# Nanobody mutations at the surface of a bacterial rhodanese-related sulfurtransferase

A tryptophan on a β-strand marks the binding site of this target, a bacterial rhodanese-related sulfurtransferase. Neighbouring strands and loops surround it with a mixture of nonpolar and charged side chains.

Target sequence: MTDDNLSWLSRWYLAQCDGDWEHSHGVTIGTLDNPGWWLRIDLSGTPMEGRAFARVEHGEPSSDLDEWQLTGSWWVAQVKGGTFEVACGPLDLVAAVGVFRRWVATLA

Starting nanobody (VHH), 116 residues: EVQLVESGGGLVQAGGSLRLSCAASGSIAGILEVGWYRQAPGKQRVVVASIVGEVLSRYSNSVKGRFTISRDNAKNTVYLQMNSLKPEDTAVYYCWLKNVRKEEYWGQGTQVTVSS

Modelled complex:
Amino acid sequence: MTDDNLSWLSRWYLAQCDGDWEHSHGVTIGTLDNPGWWLRIDLSGTPMEGRAFARVEHGEPSSDLDEWQLTGSWWVAQVKGGTFEVACGPLDLVAAVGVFRRWVATLA
Amino acid sequence: EVQLVESGGGLVQAGGSLRLSCAASGSIAGILEVGWYRQAPGKQRVVVASIVGEVLSRYSNSVKGRFTISRDNAKNTVYLQMNSLKPEDTAVYYCWLKNVRKEEYWGQGTQVTVSS
Repeated sequence: MTDDNLSWLSRWYLAQCDGDWEHSHGVTIGTLDNPGWWLRIDLSGTPMEGRAFARVEHGEPSSDLDEWQLTGSWWVAQVKGGTFEVACGPLDLVAAVGVFRRWVATLA
Repeated sequence: EVQLVESGGGLVQAGGSLRLSCAASGSIAGILEVGWYRQAPGKQRVVVASIVGEVLSRYSNSVKGRFTISRDNAKNTVYLQMNSLKPEDTAVYYCWLKNVRKEEYWGQGTQVTVSS
């Protein structure tokens, strides 16, 4: 789908690239042990720098290291230190990108 | 290579508090997960707390409600605030980090001893 959240994120990333930004900033993604995904986006030098973001919590992300969380959708997102971060369940990556996308859309 | 140096361990009475610090030799801003493990005498090293980015903190059941992990990416430092300490918390505490490629780096440990 040309308008899916990952395609959108790719275009957003390219829009930030100016020959300089992408050498020091960018998007980082990793996998979590319990299991899930982590997505980190540098906001410095982008239109989102300094913009307010209310922490988002969906579902019930476990704060318990001793439990695997395989069922239910969950994500938690915040902006801190010039960085957007979201952690989410193993099937929630597209939805987690959607949190960032919807926030960016508030500029329009 | 990232080097990690723990500080803040020591002897404390039961019910007391300690704050552990872990200084990293390089930037931790892009590091997936940082945390603390501990190893009691004769036991395996076990996870105590971790934080994914600066967004999601997790704790073992034995410390939940008493310990708080935090991460200051600007100072390349990880903290563990330990409150309401019990003799069972006596252990060597190790700072630890894991990057997105699942490579792990460990500190040398700091001793925490909780007297009854």

All structures and binding outcomes were computational estimates, and none was measured. Numbering is sequential along each chain rather than following an antibody scheme. Every mutation was made in the binder and compared with the working design, the best obtained up to that point.

## 1. E54D

When E54D was introduced into CDR2, predicted binding improved. Like the glutamate, the aspartate formed a salt bridge with target K80 and backbone hydrogen bonds to target Q78 and E85. Its shorter side chain no longer brought negative charge close to E85, which probably eased repulsion. This variant became the working design.

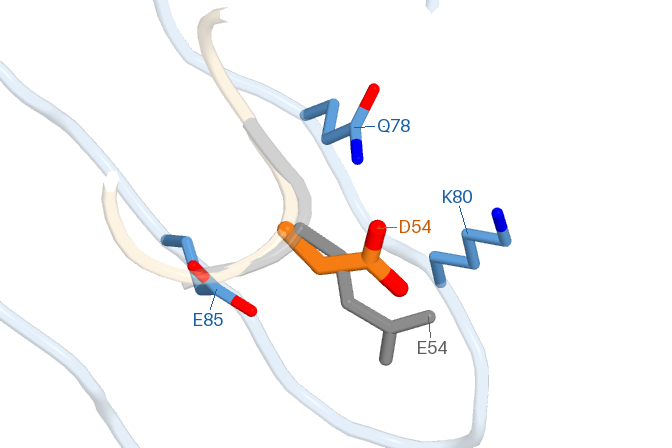
E54D beside target Q78, K80 and E85, with the old side chain in gray, the new one in orange and target residues in blue. In every panel, a dashed line is a polar contact in that particular model; the text goes by what most predictions agree on, which may be fewer bonds.

## 2. V34M and K102R

With V34M and K102R present, the modelled hold on the target loosened. Neither side chain at CDR1 position 34 made steady contact with the target. In CDR3, arginine reproduced the lysine's salt bridge to target D33 and hydrogen bond to the target T31 backbone. The contacts did not explain the decline, and the pair was discarded.

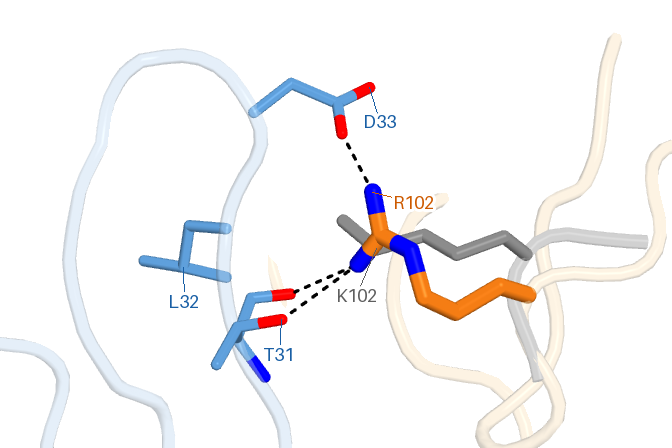
K102R beside target T31, L32 and D33.

## 3. L32P and K102R

Following L32P and K102R, predicted affinity increased. The CDR1 proline lay against target W38, as leucine had, while binder R102 kept the lysine's partners. Binder E33 gained contact with target L32 and D33, including a hydrogen bond to the D33 backbone, although a few contacts elsewhere lapsed. Proline restricts the backbone and may have settled the loop favorably, but its contribution was not isolated. Both mutations were carried forward.

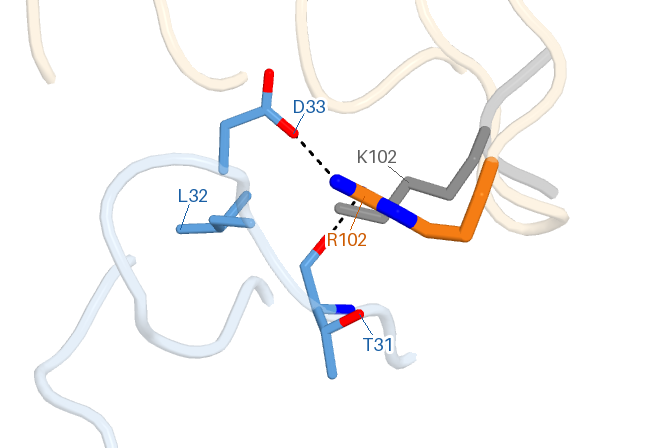
K102R beside target T31, L32 and D33.

## 4. G30N and D54E

The binder with G30N and D54E was predicted to outbind the working design. In CDR1, glycine had only grazed target W38 and R40, whereas asparagine rested against target T28 and hydrogen-bonded to both T28 and R40. The restored binder E54 kept the K80 salt bridge and added a backbone hydrogen bond to target Q78, but again approached target E85. Since aspartate had been preferred earlier, the new amide was the likelier source of the gain, though it was not tested alone. Both mutations entered the working design.

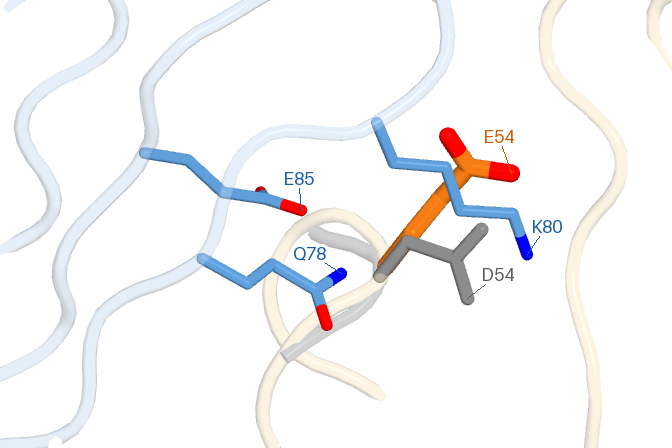
D54E beside target Q78, K80 and E85.

## 5. S50V

The computed outcome of S50V was no real change in binding. The CDR2 serine had scarcely reached target L65, and valine made nonpolar contact with it. Binder V47 and R58 already touched that leucine, perhaps leaving little to gain. Serine was retained.

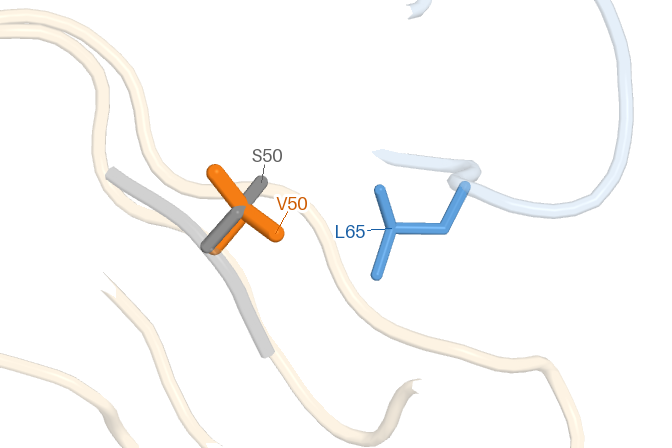
S50V beside target L65.

## 6. P32E

The P32E variant was predicted to bind far more weakly. Glutamate still met target W38, but binder N30 lost target T28 and binder E33 lost target L32. New polar contacts from binder R58 did not compensate. A flexible, charged side chain probably suited the indole less well than proline and may have unsettled CDR1. Proline stayed.

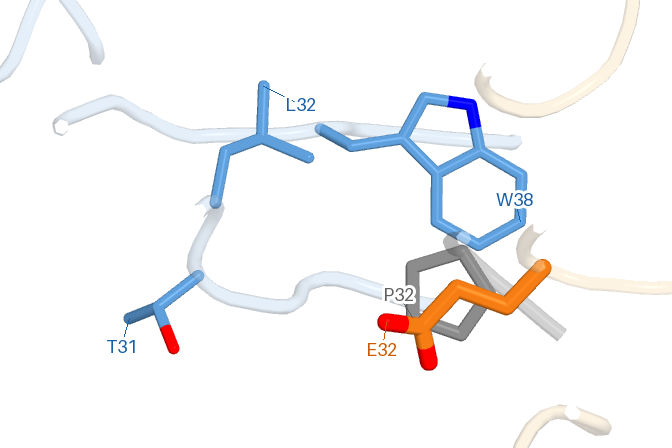
P32E beside target T31, L32 and W38.

## 7. E54P

When E54P was introduced, predicted binding declined sharply. Proline touched target Q78, E85 and A87, but the salt bridge to target K80 and the backbone hydrogen bonds disappeared. Binder A29 and N30 also lost hydrogen bonds. Proline lacks both a charge and a backbone NH, which plausibly outweighed any relief of repulsion from E85. The mutation was dropped.

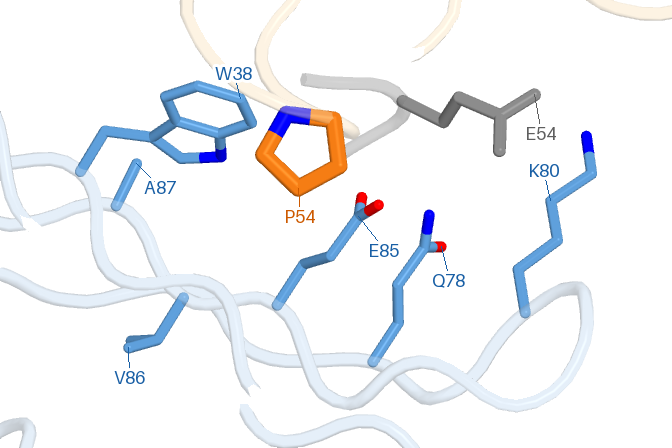
E54P beside target W38, Q78, K80, E85, V86 and A87.

## 8. G53E and V55I

With G53E and V55I in CDR2, the modelled hold loosened greatly. Glycine had only brushed target W38 and E85; glutamate formed a salt bridge with target R40 but placed its charge near E85. Isoleucine preserved valine's contacts with target V76, A77, Q78 and E85, yet lost the backbone hydrogen bond to E85. Binder A29 also lost its bond to R40. Crowding or repulsion may have been responsible, and neither mutation was kept.

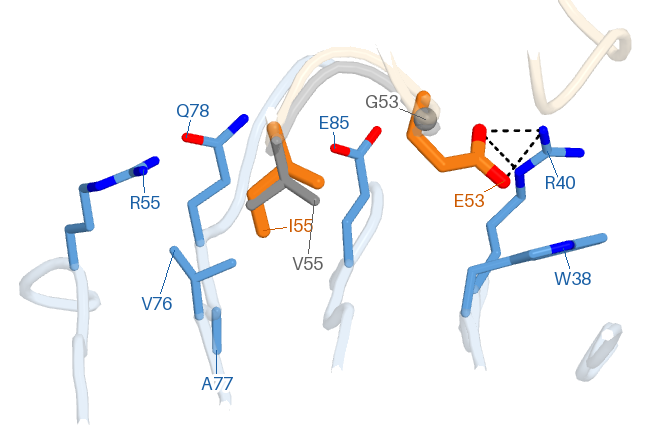
G53E and V55I beside target W38, R40, R55, V76, A77, Q78 and E85.

## 9. V55Y and V100T

Following V55Y and V100T, predicted affinity fell steeply. Tyrosine lost valine's contact with target A77 and its backbone hydrogen bonds to target R55 and E85, suggesting that the ring displaced CDR2. In CDR3, valine had lightly touched target T28, I29 and G30, whereas threonine made no lasting contact. The two effects could not be separated, and both valines remained.

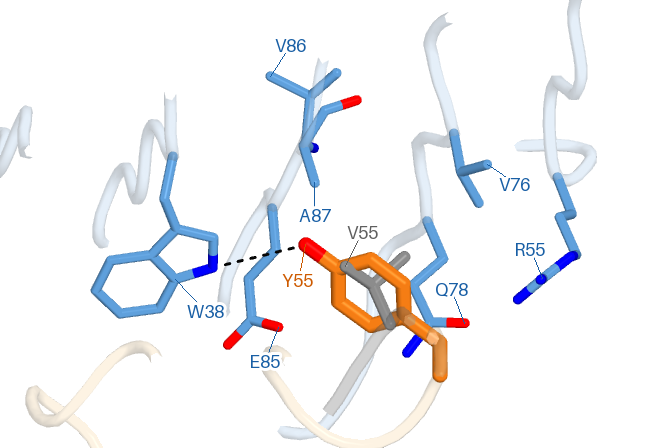
V55Y beside target W38, R55, V76, Q78, E85, V86 and A87.

## 10. V52F and S57N

The binder with V52F and S57N underperformed the working design in the prediction. In CDR2, V52 had nestled against target L32 and W38; phenylalanine kept L32 and reached target N34 and A87 but left the tryptophan. Position 57 remained marginal, near target S63. Binder R58 and N61 lost hydrogen bonds, consistent with the larger ring shifting the loop. The pair was set aside.

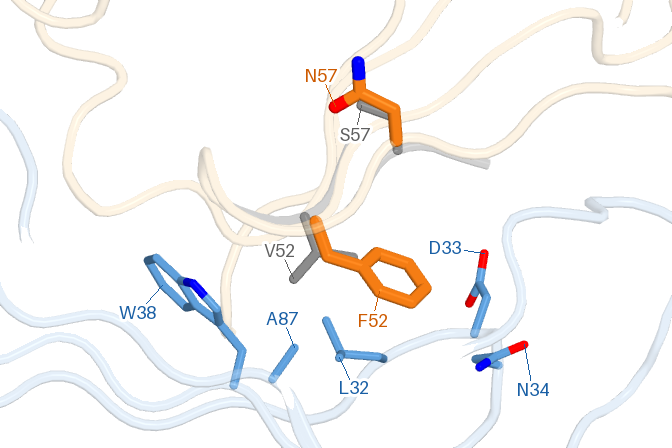
V52F and S57N with target L32, D33, N34, W38 and A87.

## 11. R58E

The computed outcome of R58E was a loss of binding. The CDR2 arginine had stretched across target N34, S63, D64 and L65 and hydrogen-bonded to the target S62 backbone. Glutamate retained L65 and hydrogen-bonded to N34 but relinquished the rest. A shorter, negative side chain probably fitted poorly beside a loop bearing target D64 and D66. Arginine was kept.

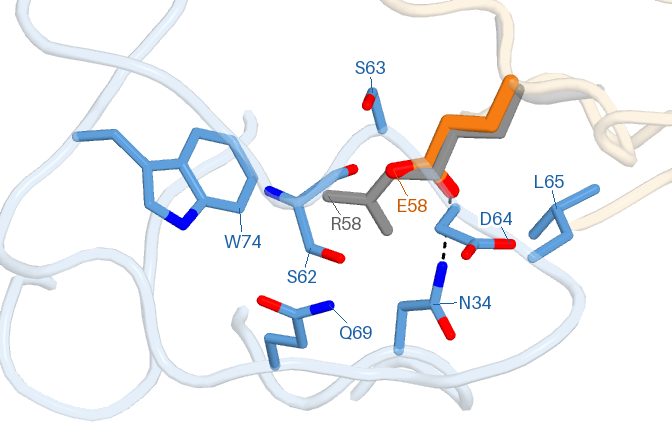
R58E beside target N34, S62, S63, D64, L65, Q69 and W74.

## 12. P32E and E54Q

The variant combining P32E and E54Q was predicted to bind much more weakly. Glutamine exchanged the salt bridge to target K80 for hydrogen bonds to the K80 backbone and target E85. Binder E32 still touched target W38, but binder A29 and N30 lost hydrogen bonds. P32E alone had been comparably harmful, so the effect of glutamine remained unclear. Neither was adopted.

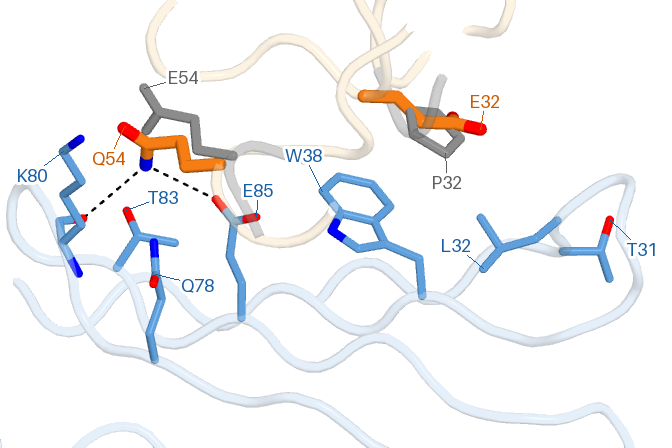
P32E and E54Q with target T31, L32, W38, Q78, K80, T83 and E85.

## 13. V52Y and V55N

When V52Y and V55N were introduced, predicted binding deteriorated severely. The variant could not be placed reliably on the target, so no new contacts could be assigned. The valines had supplied compact nonpolar surfaces, V52 to target L32 and W38 and V55 to the target strand around V76. Added bulk and polarity may have spoiled that fit. The working design was unchanged.

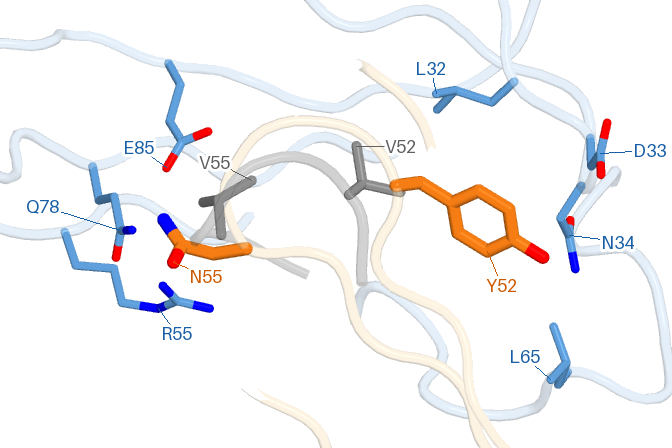
V52Y and V55N, laid onto the earlier design's pose, with target L32, D33, N34, R55, L65, Q78 and E85.

## 14. R102Y

With R102Y present, the modelled hold weakened. Tyrosine hydrogen-bonded to target T31 but could not replace arginine's salt bridge with target D33, and binder E33 lost some contact with that aspartate. The result suggested a preference for positive charge here, and arginine remained.

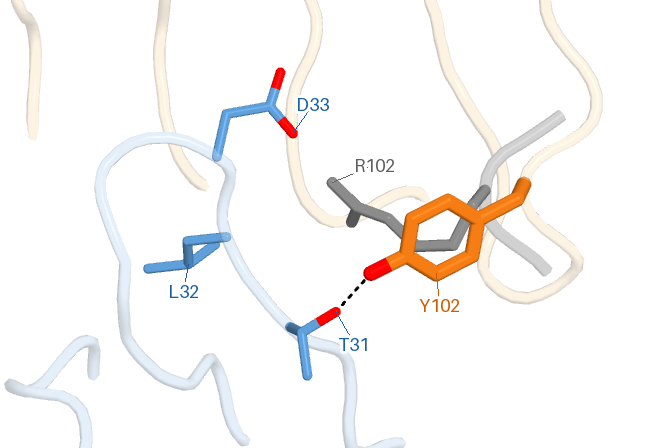
R102Y beside target T31, L32 and D33.

## 15. E33K and V55I

Following E33K and V55I, predicted affinity dropped substantially. The CDR1 lysine replaced a like-charge approach to target D33 with a salt bridge and hydrogen-bonded to target N34. However, it forfeited the glutamate's contact with target L32 and its bond to the D33 backbone. Binder I55 again lacked the backbone hydrogen bond to target E85. Neither mutation was tested alone, so the cause was uncertain, and both were rejected.

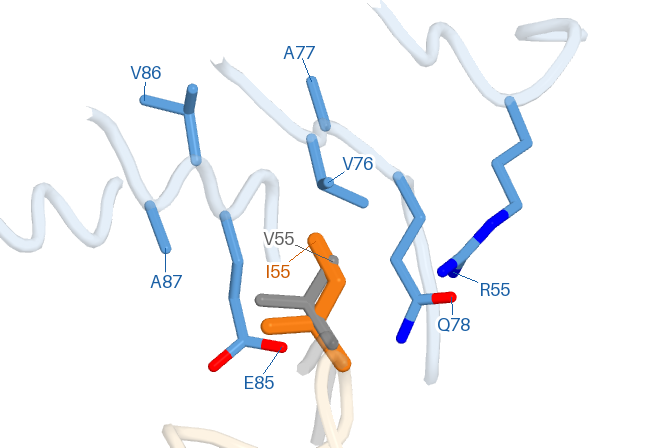
V55I beside target R55, V76, A77, Q78, E85, V86 and A87.

## 16. R58E and R102K

The binder with R58E and R102K was predicted to fall far short of the working design. Glutamate touched only target S63 and L65. Lysine hydrogen-bonded to target T31 but lacked the D33 salt bridge it had formed in earlier designs. The decline exceeded that of R58E alone, suggesting that arginine at 102 helped in this background. Both arginines were retained.

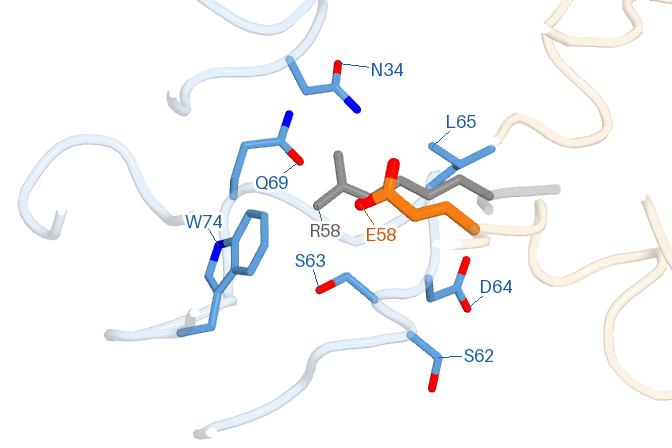
R58E beside target N34, S62, S63, D64, L65, Q69 and W74.

## 17. G53A

The computed outcome of G53A was a large loss of binding. The added methyl group pressed against target E85, which glycine had hardly touched. Binder E54 lost its backbone hydrogen bond to E85, and binder V55 lost target V76. Together with the G53E variant, this suggested that the CDR2 turn needed glycine's small size or backbone freedom. Glycine was kept.

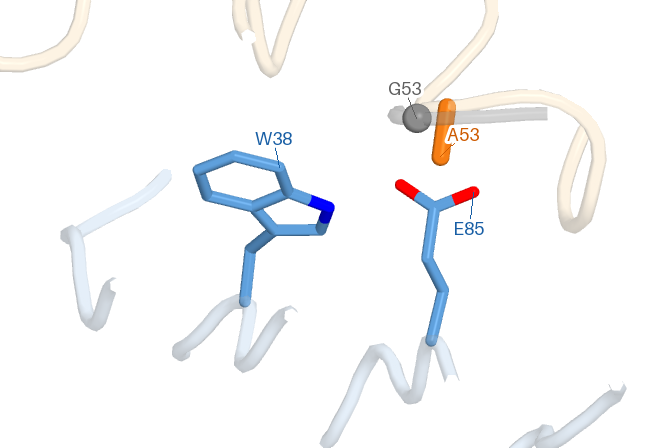
G53A beside target W38 and E85.

## The best design and what the target favored

The best design came from trial 4. It differed from the start by G30N, L32P and K102R, with position 54 returned to glutamate. Its interface was modelled with confidence, and it was predicted to bind far better than the starting nanobody.

Final sequence: EVQLVESGGGLVQAGGSLRLSCAASGSIANIPEVGWYRQAPGKQRVVVASIVGEVLSRYSNSVKGRFTISRDNAKNTVYLQMNSLKPEDTAVYYCWLKNVRREEYWGQGTQVTVSS

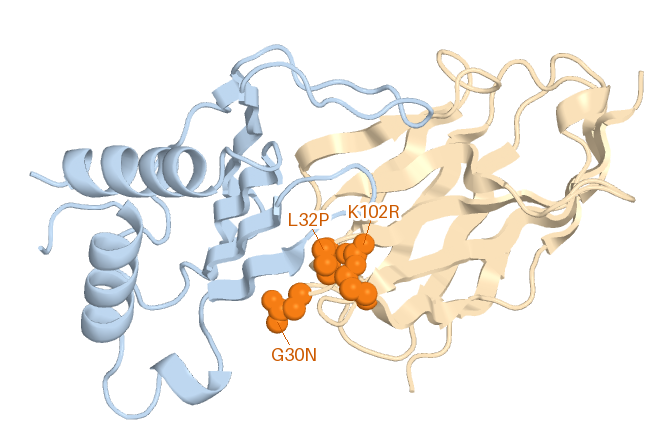
The whole final complex, with the target in pale blue, the binder in pale orange and side chains differing from the start as orange spheres.

The predictions favored compact nonpolar side chains against target W38, supplied by binder P32 and V52, with the amide of binder N30 reaching target T28 and R40. In CDR2, they favored glycine at 53, an acid at 54 facing target K80, and valine at 55, preserving backbone hydrogen bonds to target R55, Q78 and E85. Positive charge suited the acidic loops: binder K98 and R102 paired with target D33, while binder R58 lay along target S62 to L65, anchored alongside by binder Y59 and N61.

The predictions argued against a side chain at binder position 53, proline at 54, glutamate at 32 or 58, and loss of the charge at 102. Variants with larger residues at 52 or 55 also fared poorly, though always alongside another mutation. An extra salt bridge or nonpolar contact was not sufficient for a predicted gain, and designs that preserved the existing fit of CDR1 and CDR2 generally did best.